# A nanobody on the helices of an ArsR family regulator

This nanobody covers a mostly helical surface of a bacterial ArsR family transcriptional regulator, where charged and hydrophobic side chains mingle along a helix early in the chain and another at the C-terminus. Every structure and binding outcome here is computed, with no experiment behind it.

Target: MFIGISGISDIIIGASSLPDKLEYRKKSIYLCVMKQLEIFKALSNKTRLEILQWLKDPEASFPEQAHVSGFELGVCVGEIQRKAGLTQSTVSEYLSILQRAGLVTSTRVGQWTYYKRNDIAFDELSKIIQSDI

Starting nanobody: QVQLQESGGGLVQPGGSLRLSCAASGRTYGTIDMSWFRQAPGKEREFVAVADRVLDELFYADSVQGRFTVSRDDAKNTVYLQMNSLKPEDTAVYYCAILIVTFGGEEYEYWGQGTQVTVSS

Backbone model:
């Protein structure tokens, strides 16, 4: 029951009416479905898929990191850039796309940024694919 | 399928407090919101509070605004209702409900069995 959402979000509901609950629900349902679409768009790129594969098992894909022990925080942007063979701006754009879709998370320590695969997001995606698609 | 289990109801004096819990299990991905309703004897079921997961917003019926607080723990798929300054008119069976949507936009609403709250001196 999705109808295009335009201006409906301006209705602020603090009252006891069920129609008020229905209006917020239309927006929430639309956003939930659109967030799922954003995930598939983020996955529709060869290099972004490769980055995710490397982050799934970083010990298999990257050398020992210079500024942290192991990969508990994820992989430094510089190592991802080096392995991808891309410009810094392109890698940053790709990581931003993945992060906005919720597929990676980042941790900043000093001047270094580390990216990690969001395994919970992928567990949820597999259930959606299995049940809904 | 989704199963909802409410807990925390009971007998309390006017002015007292209770905390209700509702744990969801089963197919809970795609959750839009979790909500509380109540039904007093001889009356229709009425909305109490809702915690929207998508917009991260909380809404309350006028009759409970300022006295009740709804909250969520997404890791446990659980919604809570903290009820303070309870009045005899709050006496009801309290029901938990969950709204789930599929990728195609189909809506499924599930309800718990209810937990009794009685406010009496």
């Amino acid at each position: 029951m999705f109808i295009g959402i335009s201006g409906i979000s301006d209705i602020i509901i603090g009252a006891s009416s069920l129609p008020d609950k229905l209006e917020y629900r239309k927006k929430s349902i639309y956003l939930c479905v659109m967030k799922q679409l954003e995930i598939f768009k983020a996955l529709s790129n060869k290099t972004r898929l490769e980055i995710l594969q490397w982050l799934k098992d970083p010990e298999a894909s990257f050398p020992e990191q210079a500024h942290v022990s192991g990969f508990e925080l994820g992989v430094c942007v510089g190592e991802i850039q080096r392995k991808a063979g891309l410009t810094q701006s392109t890698v940053s754009e790709y990581l931003s796309i993945l992060q906005r879709a919720g597929l990676v998370t980042s941790t900043r320590v000093g001047q270094w940024t580390y990216y990690k695969r969001n395994d919970i997001a992928f567990d949820e995606l597999s259930k959606i694919i299995q049940s809904d698609i | 399928q989704v199963q909802l289990q409410e807990s925390g109801g009971g007998l309390v004096q006017p002015g007292g407090s209770l905390r209700l819990s509702c744990a969801a299990s089963g197919r809970t991905y795609g959750t839009i919101d979790m909500s509380w309703f109540r039904q007093a004897p001889g009356k229709e079921r009425e909305f109490v509070a809702v915690a929207d997961r998508v917009l991260d917003e909380l809404f309350y019926a006028d009759s409970v605004q300022g006295r009740f607080t709804v909250s969520r723990d997404d890791a446990k798929n659980t919604v809570y209702l903290q009820m303070n300054s309870l009045k005899p008119e709050d006496t009801a069976v309290y029901y938990c409900a969950i709204l789930i949507v599929t990728f195609g936009g189909e809506e499924y609403e599930y309800w718990g069995q209810g937990t009794q709250v009685t406010v009496s001196s």

Numbering runs sequentially along each chain, without an antibody scheme. Changes are always in the binder, and target residues are labelled as such. Each mutant is compared with the parent sequence, the best design so far.

## CDR1 and CDR2 against the helices

Q: What is the net effect of Y29A/I32Y/L99E on binding?

A: A large predicted loss, with no reliable pose. In the parent, Y29 lies against target K127 and I128 and hydrogen-bonds to target S131, I32 contacts target S28, I29 and C32, and L99 meets target R25. Losing a ring, crowding the helix or adding charge could each be responsible.

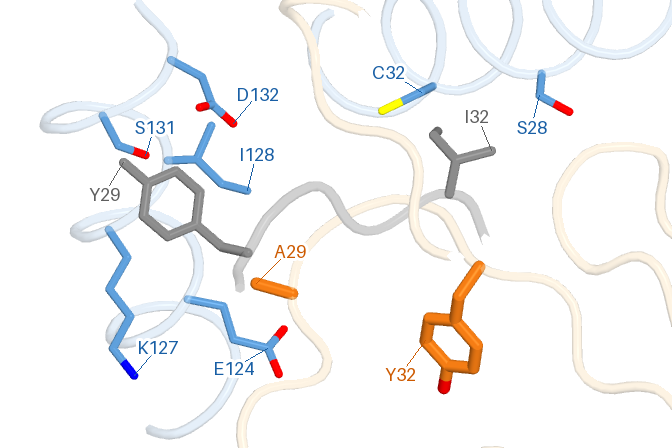
Y29A and I32Y near target S28, C32 and I128, with old side chains gray, new ones orange and target residues blue. Here and below, any dashes link polar atoms that lie close in one sampled model; the discussion ignores those that don't recur across predictions.

Q: After D52I/L55K/F59W, how well does the nanobody bind?

A: Probably far less well, as the model cannot place it with confidence. Isoleucine cannot make D52's hydrogen bond to target S28, and lysine puts a like charge where L55 meets target K27. The third change enlarges the ring resting on target Y24.

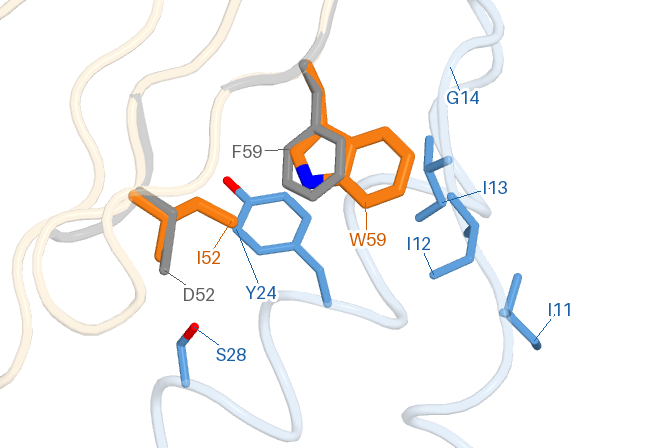
F59W and D52I overlaid on the parent's pose, with target Y24 and S28.

Q: Does L55W/F59V/G105F damage the interface?

A: Yes, binding likely suffers, and the nanobody docks differently. Position 55 leaves target K27 for target F2, I5 and I8, while V59 loses target Y24. Position 105, which only grazed target V33, now lies against target Y30, V33, M34 and L37. The large new rings may favor a competing, poorer pose.

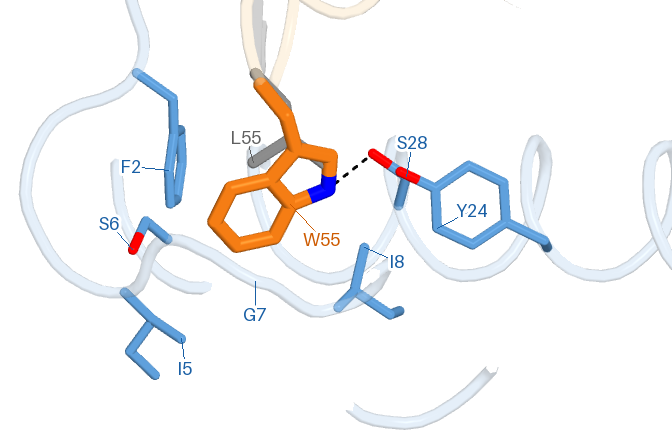
L55W with target F2, I5 and I8, the old binder overlaid on the new pose.

Q: Does R27T/V50Y/T102Y undermine what the parent does well?

A: Yes, severely in the prediction, which yields no dependable pose. Threonine cannot keep R27's salt bridge to target D132. Tyrosines also add bulk where V50 meets target Y24 and T102 meets target D132.

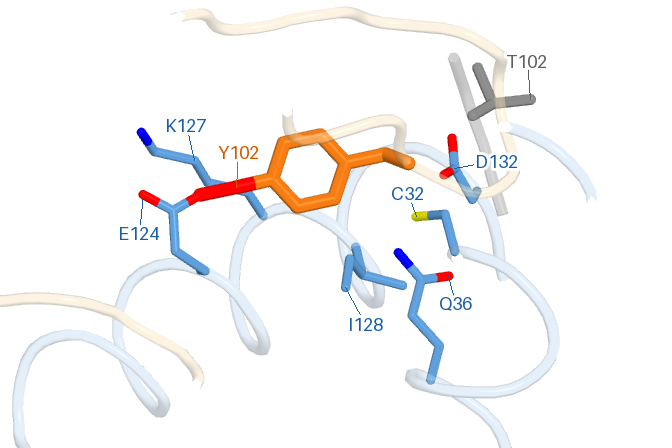
T102Y with target Q36, I128 and D132.

## CDR3 and its neighbors

Q: True or false: L99F/V101I/T102Y strengthens binding.

A: False; predicted binding is essentially unchanged. Positions 99 and 101 keep target R25 and C32 respectively, and both gain target I29, which binder E107 loses as the pose shifts. Y102 stays on target D132. Its tolerance here suggests that R27T or V50Y hurt the previous mutant.

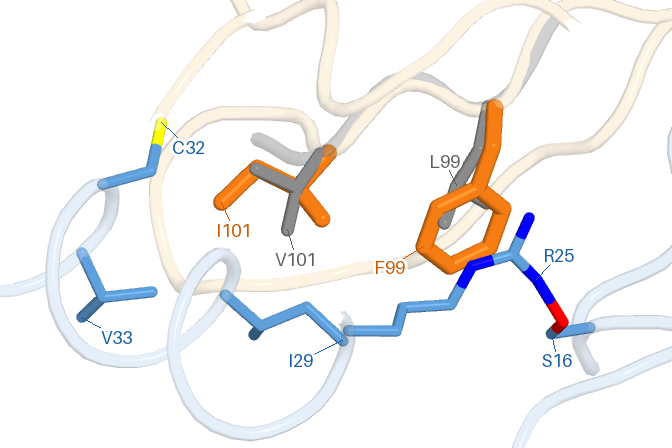
V101I and L99F with target R25, I29 and C32, the old binder overlaid on the new pose.

Q: How does R27K/I32T/L99W compare with the parent in affinity?

A: It is predicted to fall far short, and no convincing complex forms. Lysine keeps the charge facing target D132 but lacks arginine's broad hydrogen-bonding group. Threonine makes the contact with target I29 and C32 more polar, and tryptophan may be too large beside target R25.

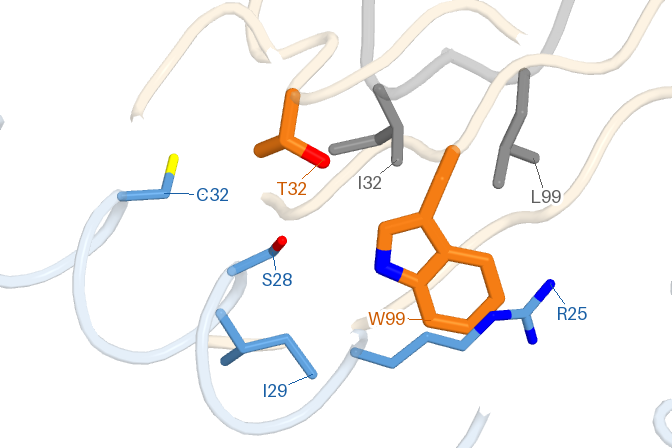
L99W and I32T with target R25, S28, I29 and C32.

Q: What does F59W/T102A/F103L do to binding overall?

A: It brings a predicted gain and becomes the parent sequence. The pose shifts, and L103 keeps phenylalanine's contacts with target Q36, F40, D132 and I133, including the backbone hydrogen bond to target D132, while adding target I128. Leucine may fit better between the helices, though the changes are not separated. A102 only brushes target Q36 and D132, and W59 has no stable contact.

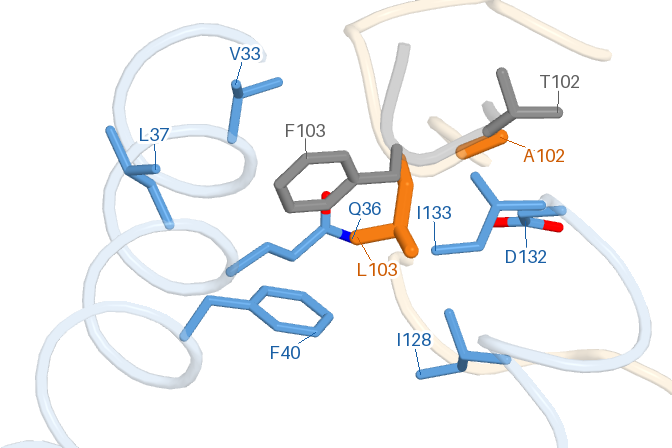
F103L and T102A with target Q36, F40, I128, D132 and I133.

Q: How well does the nanobody bind with D52Q/L103M?

A: Probably much less well, with no trustworthy pose. Glutamine lengthens and neutralizes the side chain that hydrogen-bonds to target S28. Methionine replaces branched leucine with a more flexible chain beside target F40 and I128. Either could disturb a close fit.

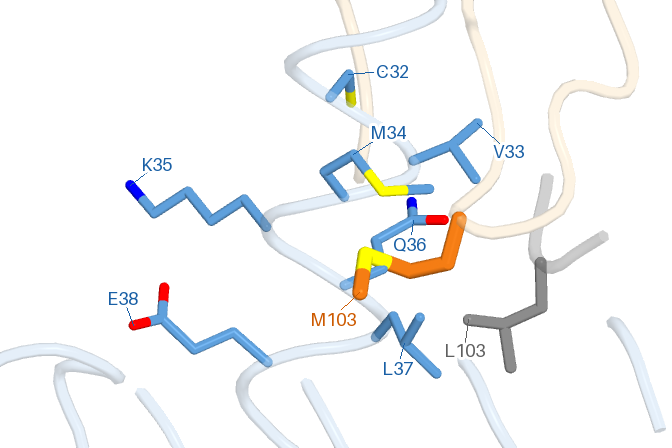
L103M overlaid on the parent's pose, with target V33, Q36 and L37.

## The loops around target C32 and Q36

Q: Is Y29H/I32L/D33E harmful to the interface?

A: Yes, binding likely weakens. In a shifted pose, H29 keeps target I128 but loses target Q36 and E124, and binder positions 32 and 101 both lose target C32. E33 gives up a hydrogen bond to target Y24 but forms salt bridges with target K21 as well as R25. Thinner packing may outweigh the added charge pairing.

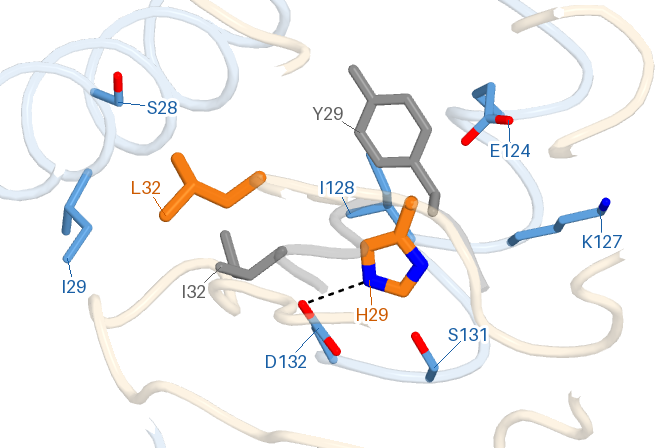
Y29H and I32L with target S28, I29, E124 and I128.

Q: Does G30F/V54T undercut the parent's hold on the target?

A: Yes, the predicted loss is large and the pose unresolved. G30 only skims target C32 and Q36, so phenylalanine adds considerable bulk there. Threonine resembles V54 in shape but brings a hydroxyl to its contact with target S28 and hydrophobic L31.

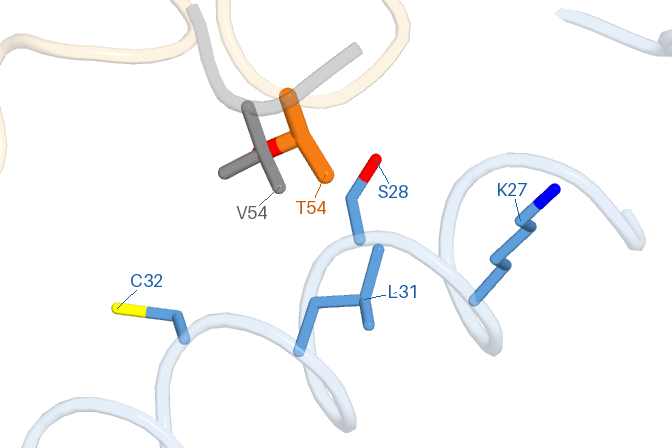
V54T overlaid on the parent's pose, with target S28 and L31.

Q: True or false: R27Y/D33L/A102P tightens binding.

A: False; predicted binding is far weaker, with no credible pose. Two salt bridges become impossible, from R27 to target D132 and from D33 to target R25. Proline also constrains the CDR3 backbone near target Q36.

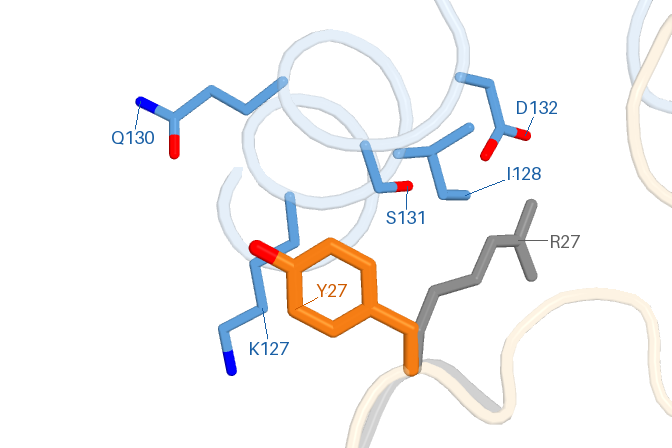
R27Y overlaid on the parent's pose, with target S131 and D132.

Q: How does the affinity of S35D/G105Q/E107D compare with the parent's?

A: It falls far below in the prediction, without a settled pose. S35 has no lasting target contact, G105 grazes target V33 and E107 leans on target I29. These sparse contacts do not explain so large a loss.

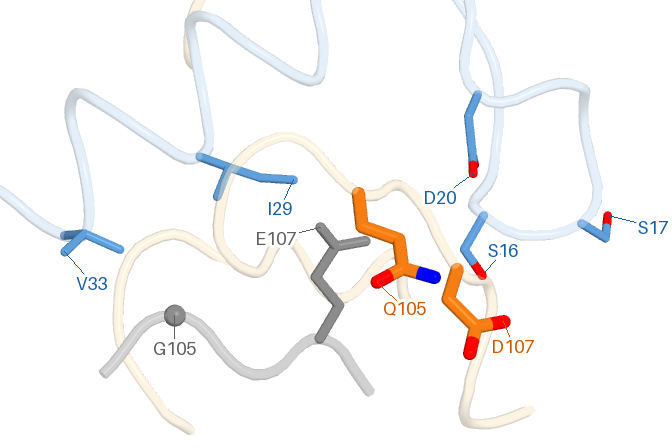
E107D and G105Q overlaid on the parent's pose, with target I29 and V33.

Q: What is the net effect of G30F/D33E/E106R?

A: A predicted gain, so this mutant becomes the parent sequence. As the pose shifts, F30 reaches target C32, K35, Q36 and I128, spanning both helices where glycine offered almost nothing. E33 again trades its bond to target Y24 for an added salt bridge with target K21. Position 106 has no consistent contact before or after. G30F and D33E each appeared in a weaker mutant, so their value probably depends on the accompanying changes.

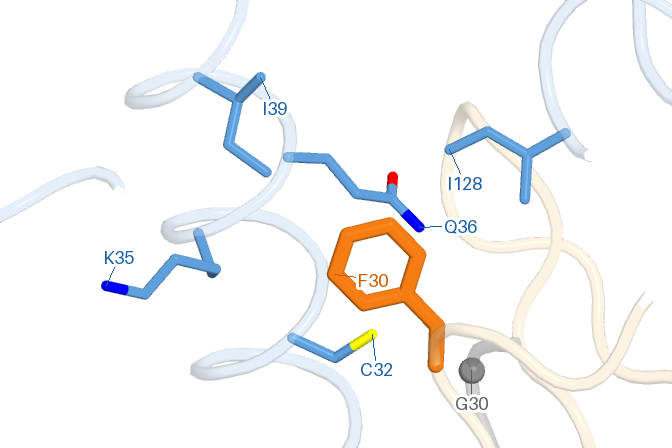
G30F with target C32, K35, Q36, I39 and I128.

## Beside the C-terminal helix

Q: After Y29R/A102L/L103R, how well does the nanobody bind?

A: Probably far less well; no pose is well supported. Y29 rests on target E124 and I128, and A102 makes a backbone hydrogen bond to target Q36. L103 sits among target F40, I128 and I133, a hydrophobic setting likely to resist arginine's charge.

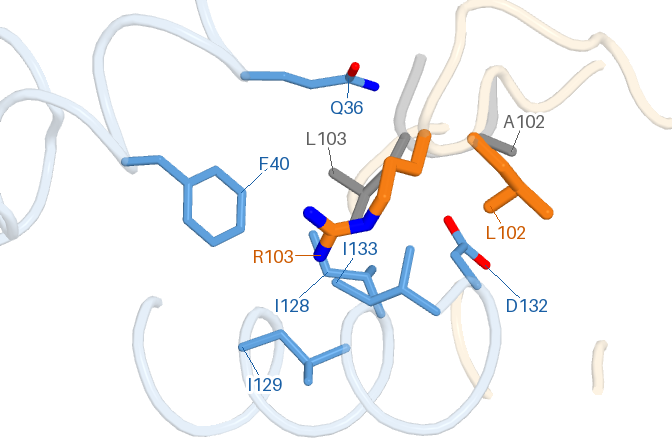
L103R and A102L overlaid on the parent's pose, with target Q36, F40, I128 and I133.

Q: Does Y29L/Y108M damage the interface?

A: No, it likely benefits binding, and both changes are kept. L29 retains tyrosine's contacts with target E124 and I128, while position 108 leaves target I5 and just brushes target D132. Binder R27 loses its hydrogen bond to target S131, and F30 loses target K35. Leucine may sit more comfortably against the helix, but the contacts do not clearly explain the gain.

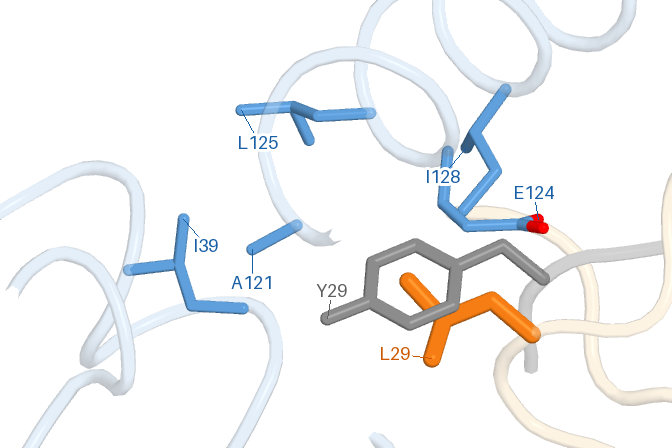
Y29L with target I39, E124, L125 and I128.

## What this target wants

The best design carries Y29L/G30F/D33E/F59W/T102A/F103L/E106R/Y108M. It is predicted to bind far better than the start, with moderate confidence in the interface.

Final nanobody: QVQLQESGGGLVQPGGSLRLSCAASGRTLFTIEMSWFRQAPGKEREFVAVADRVLDELWYADSVQGRFTVSRDDAKNTVYLQMNSLKPEDTAVYYCAILIVALGGREMEYWGQGTQVTVSS

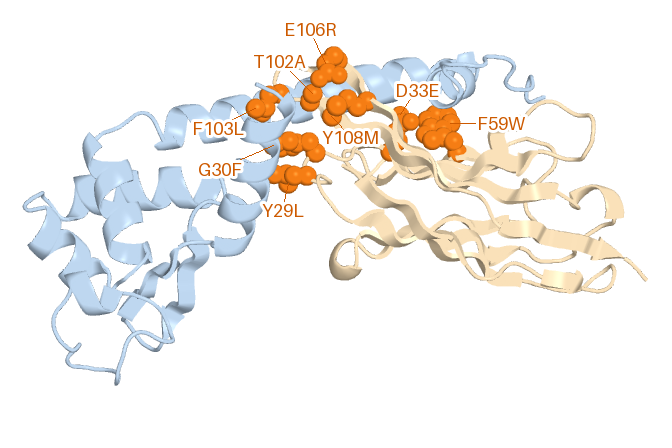
The whole final complex, with the target pale blue, the binder pale orange and side chains that differ from the start as orange spheres.

The predictions favor a hydrophobic cluster around target I128, made from leucines at binder positions 29 and 103 and phenylalanine at 30. Binder I32 and V101 cover target I29 and C32, V54 meets target L31, and the CDR3 backbone hydrogen-bonds to target Q36 and D132. Binder W59 ends up against target L18, D20, K21 and Y24.

They also favor complementary charges on either side: arginine at binder position 27 for target D132, glutamate at 33 for target K21 and R25, and aspartate at 52 for target K21, with a hydrogen bond to target S28.

The models discourage replacing R27, I32 or D52, removing the acid at 33, and introducing charged or polar groups at 54 or 103. Because every mutant combines changes, these preferences are inferences, and no single change is proven responsible.